The target is the WSC domain of WSC domain-containing protein ARB_07870, from Arthroderma benhamiae.

Target sequence: DYTFDGCYTDTPESRALTSAAFVKENMTIAACSSLCKGYQFFGLEYGTECYCGDTRSNSSMQAPKSECNQPCGGDSSETCGAGYRIAIYKDD

Starting nanobody, numbered sequentially along the chain: QLQLVESGGGLVQAGGSLRLSCTASGSTYNMGWFRQGPGKEREFVAYISWDGGSTYYADSVKGRFTISRDNAKNTLYLQMNSLKSEDTAVYYCAAQTLYDLLPFVWGKGTRVTVSS

Predicted complex (target, then binder):
């Protein structure tokens, strides 16, 4: 249902996804997908943060995928964004 | 209810240094500093992750300001060096909580005045 949309900049002053947010020490891509079921987008940041939204802010700029390389807290074989980088997935 | 109390503001000469503190009444997640100068909108200054492992600064303060935190004391710091008149503002502590990363909880602010 969700496909990778890209790695984006994310700043404290202008978040990319603003409808809901969650933190889990054992965050995974699948966990964030489940938490954000029903939203157009979900995004992983800093290994443990999950953000949901129906729109992506225009102020967030696409960044190289390699900058979203922080391991997920719940599965180190996956990546969950990075500091100030959000890995966004879009519902198709 | 999480409360944030800033301290350490005051009058300082240009080129000088000042250290701001912010004490939280409970557990916090990511934290930051914002400021509002006379006649200006509130603007971002610095931000630090909950574990202290990642920091982010506005371009206008890079190299001069250092954000840090002491989680054992529930305290956030802003070390301000090489102060300029443009740094004159009310400085606000901001925090996210463990269960709501949106929006920030805000402190009352502490005033910093930089004179030449």
């Amino acid at each position: 249902d969700y496909t990778f949309d890209g790695c984006y900049t994310d700043t404290p002053e202008s978040r990319a996804l603003t409808s809901a947010a969650f933190v889990k020490e054992n965050m995974t891509i699948a966990a964030c997908s489940s938490l954000c079921k029903g939203y157009q987008f979900f995004g992983l940041e800093y290994g443990t943060e999950c953000y949901c939204g129906d729109t992506r802010s225009n102020s967030s700029m696409q960044a190289p995928k390699s900058e979203c390389n922080q391991p997920c807290g719940g599965d180190s074989s996956e990546t969950c964004g990075a500091g100030y980088r959000i890995a966004i997935y879009k519902d198709d | 209810q999480l409360q944030l109390v800033e301290s350490g503001g005051g009058l300082v000469q240009a080129g000088g240094s000042l250290r701001l503190s912010c004490t939280a009444s409970g557990s916090t997640y990511n934290m930051g500093w914002f400021r509002q100068g006379p006649g200006k909108e509130r603007e971002f200054v610095a931000y630090i992750s909950w574990d202290g492992g990642s920091t982010y600064y506005a371009d206008s303060v890079k190299g001069r300001f250092t954000i840090s935190r002491d989680n054992a004391k529930n305290t956030l710091y802003l070390q301000m060096n090489s102060l300029k008149s443009e740094d004159t503002a009310v400085y606000y502590c901001a925090a996210q909580t463990l269960y709501d990363l949106l929006p920030f909880v805000w402190g009352k602010g502490t005033r910093v005045t930089v004179s030449s």

Every structure and every effect on binding described here comes from computation, not from an experiment.

## Mutant 1: positions 49 and 103

With S49→Y + P103→D, predicted binding is greatly improved over the starting design. In the binder's CDR2 loop, S49 touches and hydrogen-bonds to target Y46. Tyrosine reaches further, lying against target Y46, G83 and Y84 and hydrogen-bonding to E45 and the Y84 backbone. Binder position 103, in CDR3, has no lasting contact before or after. Fuller coverage of the target's loops is therefore the likelier explanation, though the changes are not tested separately. Both enter the running best.

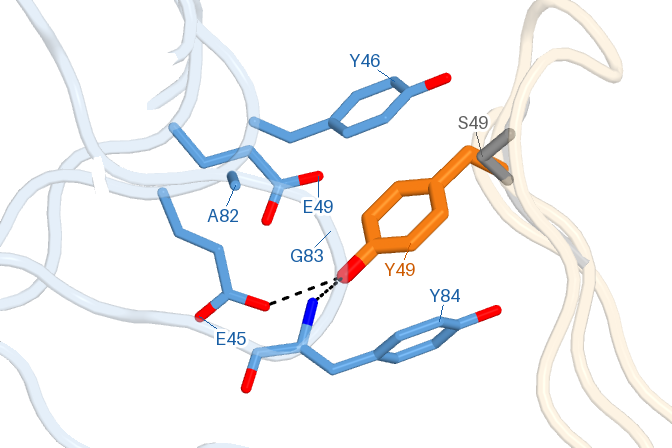
Binder S49→Y beside target E45, Y46, G83 and Y84, with the old side chain gray, the new one orange and target residues blue. The close-ups each come from a single predicted structure, whose polar contacts are dashed; the discussion ignores those that don't recur across predictions.

## Mutant 2: positions 29 and 49

Y29→F + Y49→S sends computed binding sharply down. Binder Y29, in CDR1, rests on target V23 and E49 and hydrogen-bonds to T48. Phenylalanine lacks its hydroxyl, while serine gives back the reach gained at 49. The model cannot place this binder reliably, so there are no new contacts to interpret. Mutant 1 remains the running best.

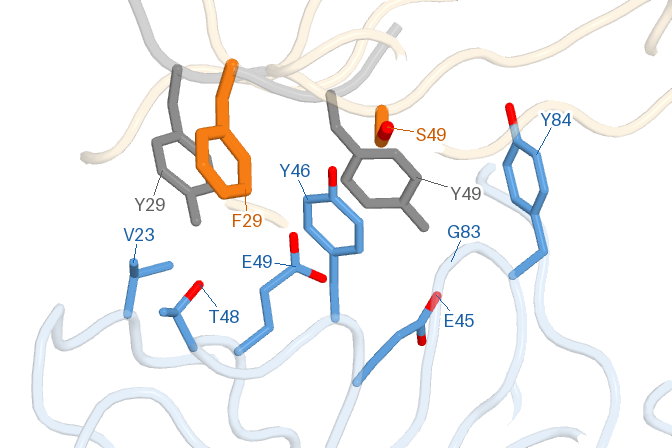
Binder Y29→F + Y49→S, with target V23, Y46, T48, E49 and Y84.

## Mutant 3: positions 49 and 98

Predicted affinity is lower with Y49→Q + L98→V, and neither change is kept. Glutamine still meets target Y46 and Y84 but loses G83 and both of tyrosine's hydrogen bonds; a polar amide may be a poorer partner for two aromatic rings. In CDR3, the shorter valine only grazes target V23, which leucine lies against. Binder Y47 also loses its hydrogen bond to target R15.

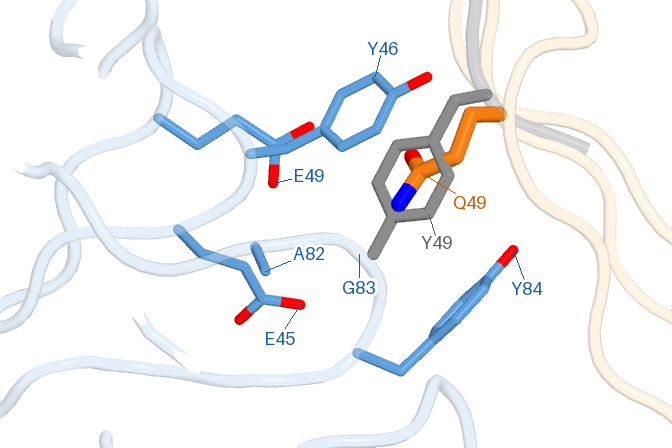
Binder Y49→Q near target E45, Y46, G83 and Y84.

## Mutant 4: positions 49 and 99

The modelled interface deteriorates with Y49→R + Y99→E, so the running best stands. Arginine keeps contact with target Y46 and Y84 and forms salt bridges with target E45 and E49, but it also brings positive charge close to R15. That repulsion, and the cost of stripping water from charged groups, may offset the bridges. Neither residue at binder position 99 holds a contact.

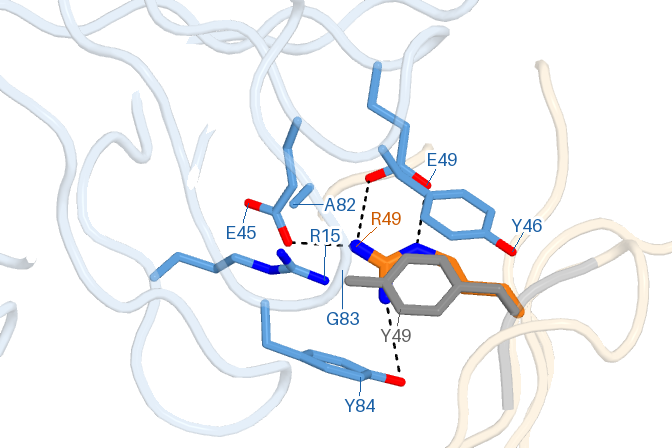
Binder Y49→R among target R15, E45, Y46, E49 and Y84.

## Mutant 5: positions 56 and 102

Y56→L + L102→S greatly reduces predicted binding and is discarded. Binder Y56, at the far end of CDR2, spans target T11, P12 and Y84, whereas leucine misses P12. In CDR3, L102 covers target T18, A20, A21 and Y51, and serine holds none of them. The mutant probably pays twice, losing an aromatic ring against proline and uncovering a largely nonpolar patch.

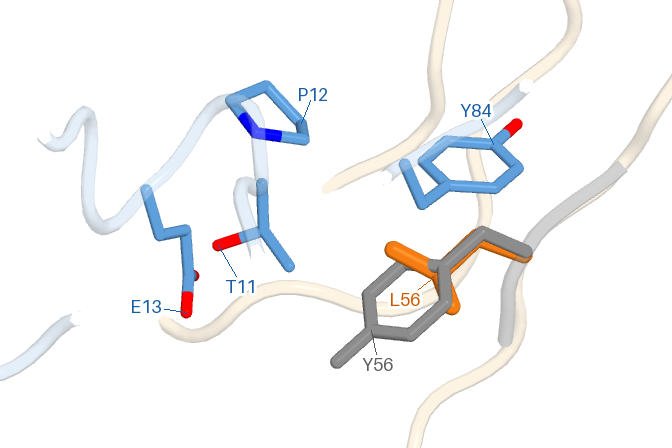
Binder Y56→L beside target T11, P12, E13 and Y84.

## Mutant 6: positions 49, 53 and 101

After Y49→R + G53→R + L101→I, predicted binding is essentially unchanged. Binder R49 again pairs with target E45 and E49 while sitting near R15. In CDR2, R53 only brushes target Y46, as glycine does, and in CDR3, I101 keeps leucine's contacts with target A21, V23, E49 and Y51. Since R49 accompanies a decline in mutant 4, the other changes may compensate here, though their contacts do not show how. Mutant 1 stays the running best.

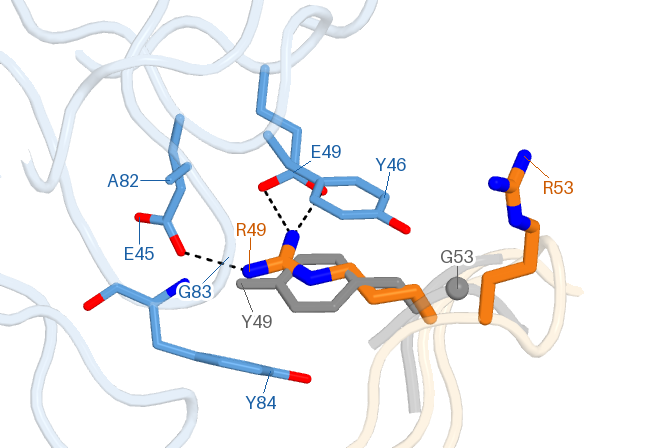
Binder Y49→R + G53→R, with target E45, Y46, E49 and Y84.

## Mutant 7: positions 29 and 53

Computed binding holds about level with Y29→H + G53→L, which is not carried forward. Histidine stays on target V23 but gives up tyrosine's contact with target E49 and its hydrogen bond to T48, suggesting that these are dispensable. Binder L53 scarcely reaches target Y46, although binder W50 now settles against that ring.

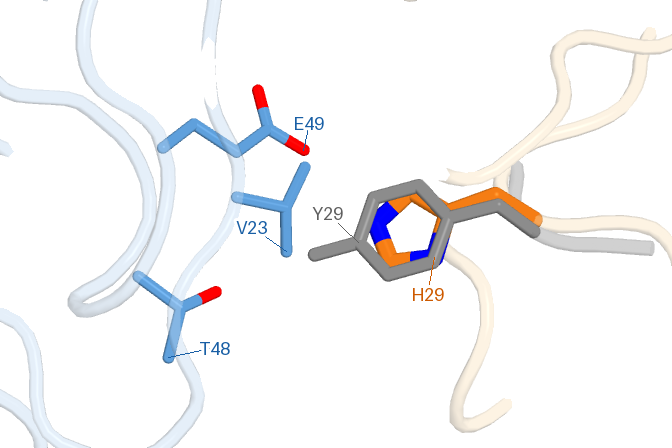
Binder Y29→H beside target V23, T48 and E49.

## Mutant 8: positions 49, 55 and 56

Predicted affinity decreases steeply with Y49→A + T55→W + Y56→I, and all three are dropped. Of the two tyrosines' target partners, A49 retains only Y46 and I56 only Y84. Tryptophan at 55, despite its size, skims target Y84 just as threonine does. Binder Y47 also loses its hydrogen bond to target R15. Bulk at 55 apparently cannot replace the packing at 49 and 56.

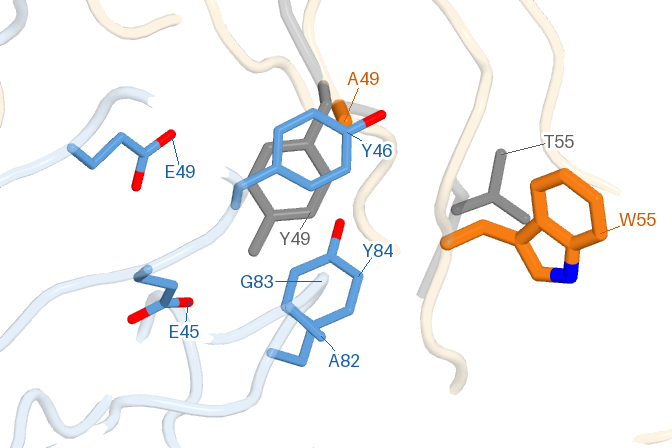
Binder Y49→A + T55→W near target E45, Y46, G83 and Y84.

## Mutant 9: positions 47 and 51

Y47→N + D51→V leaves predicted affinity far lower and is set aside. In the running best, Y47, at the start of CDR2, lies on target P12 and hydrogen-bonds to R15, while binder D51 touches and hydrogen-bonds to target Y46. Asparagine lacks the ring and its reach, and valine's side chain cannot hydrogen-bond. Either loss could matter, but no dependable model of this complex emerges to distinguish them.

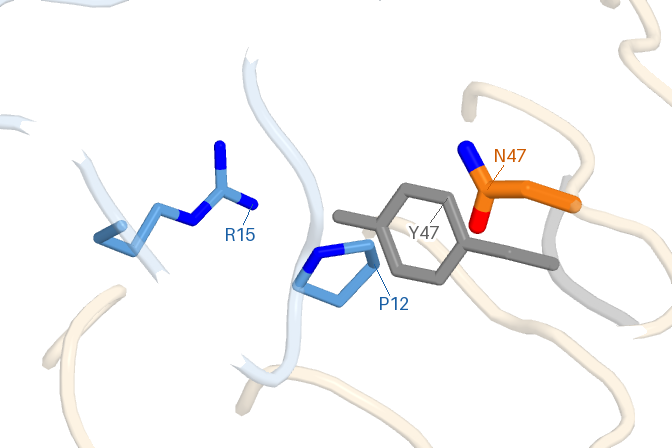
Binder Y47→N, with target P12 and R15.

## Mutant 10: positions 54 and 101

With S54→F + L101→V, computed binding goes down, and the running best is retained. In CDR2, F54 adds target G83 and Y84 to serine's contact with Y46, but binder Y49 loses its packing on Y84, perhaps because the rings compete for space. V101 keeps target A21 and V23 yet falls short of E49 and Y51, so valine may be too small for this site.

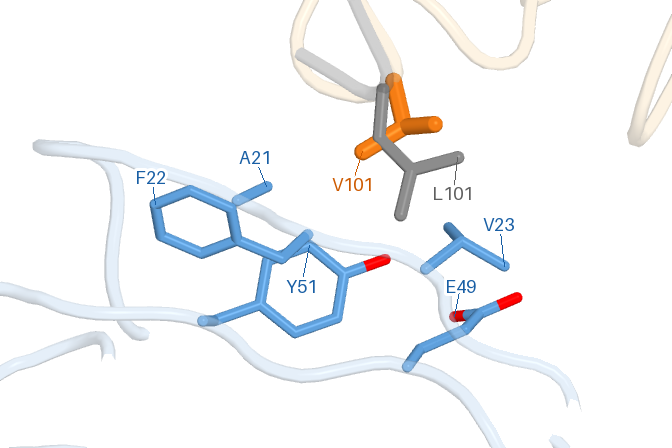
Binder L101→V facing target A21, V23, E49 and Y51.

## Mutant 11: positions 53, 98 and 101

Predicted affinity increases with G53→R + L98→V + L101→I, which becomes the running best. The changed residues' contacts do little to explain this: R53 hardly meets target Y46, V98 rests on target V23, and I101 keeps all four of leucine's partners. Elsewhere, binder Y29 gains a hydrogen bond to target E49, and binder W50 gains contact with target Y46. A subtle adjustment of fit is plausible. Each change also appears in an earlier mutant that brings no gain, and none can be credited alone.

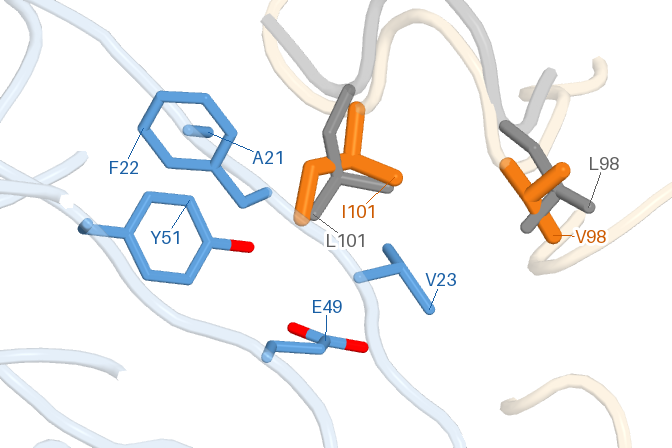
Binder L98→V + L101→I, with target A21, V23, E49 and Y51.

## Mutant 12: positions 49 and 55

The modelled interface improves slightly with Y49→M + T55→M, and both join the running best. Methionine lies against target Y46 and Y84 without tyrosine's hydrogen bonds or its G83 contact. This suggests that a sizeable hydrophobic side chain matters more at 49 than those bonds do. M55 makes only glancing contact with target Y84; backbone hydrogen bonds to that residue disappear at binder positions 55 and 56, while one appears at S54.

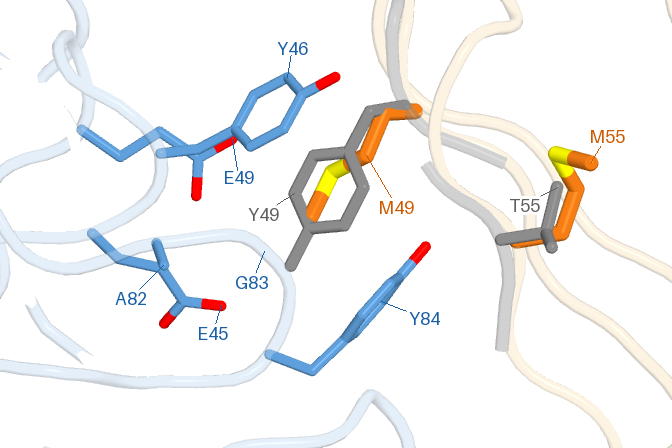
Binder Y49→M + T55→M beside target E45, Y46, G83 and Y84.

## Mutant 13: positions 56 and 102

Y56→F + L102→I reduces predicted binding, so mutant 12 remains the running best. Phenylalanine keeps target T11 and Y84 but loses P12. Isoleucine keeps target T18, A20 and A21 but loses Y51. Both changes are chemically conservative, which suggests that exact shape matters at one or both sites.

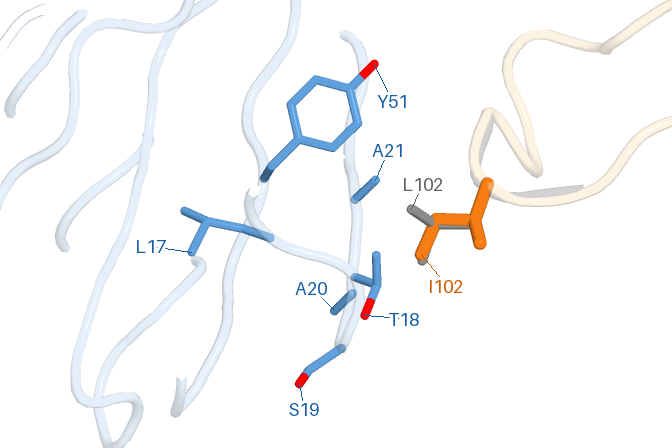
Binder L102→I facing target T18, A20, A21 and Y51.

## Mutant 14: positions 55 and 56

Computed binding drops a long way with M55→D + Y56→V, and neither is kept. Both new residues make backbone hydrogen bonds to target Y84, but valine, while still touching P12 and Y84, loses T11. Binder Y47 loses its bond to target R15 and its packing on Y84, and binder I101 leaves target V23. The new backbone bonds seem a poor exchange for these side-chain contacts.

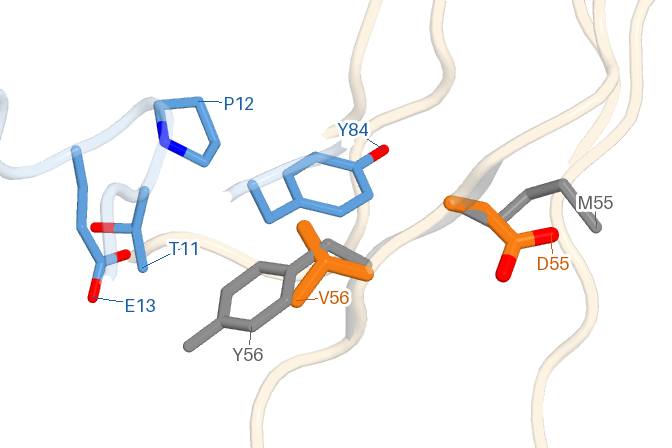
Binder M55→D + Y56→V near target T11, P12, E13 and Y84.

## The overall best design

Mutant 12 is the overall best, with a confidently modelled interface and far higher predicted affinity than the start. It carries S49→M + G53→R + T55→M + L98→V + L101→I + P103→D.

Final sequence: QLQLVESGGGLVQAGGSLRLSCTASGSTYNMGWFRQGPGKEREFVAYIMWDGRSMYYADSVKGRFTISRDNAKNTLYLQMNSLKSEDTAVYYCAAQTVYDILDFVWGKGTRVTVSS

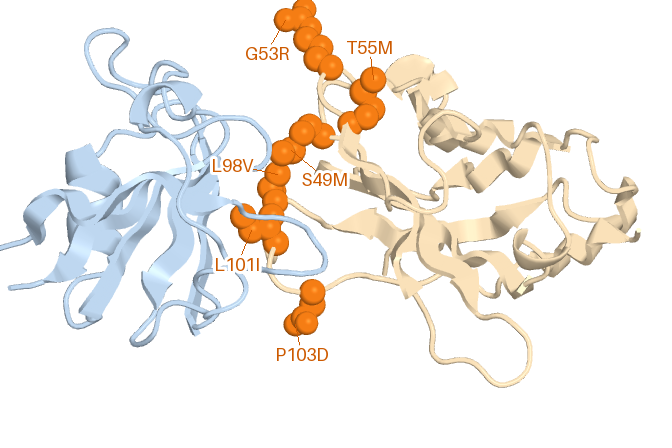
The whole final complex, with the target pale blue, the binder pale orange and side chains that differ from the start as orange spheres.

## What this target wants

Against the target's loop residues Y46 and Y84, the predictions favor methionine or tyrosine at binder position 49, supported by W50, D51 and S54. Around target P12, they favor keeping binder Y56 and Y47, the latter hydrogen-bonded to target R15. On the target's strand surface around A21 and Y51, they favor aliphatic side chains that reach Y51: isoleucine or leucine at binder position 101, and leucine at 102.

Binder position 53 appears permissive, and 29 tolerates histidine. Binder N30 and F44 also contact the target but are untested. Because the changes come in groups, these preferences are inferences. The predictions argue against small or strongly polar residues at binder position 49, shortening 101 or 102, replacing Y56, and giving up Y47 and D51 together.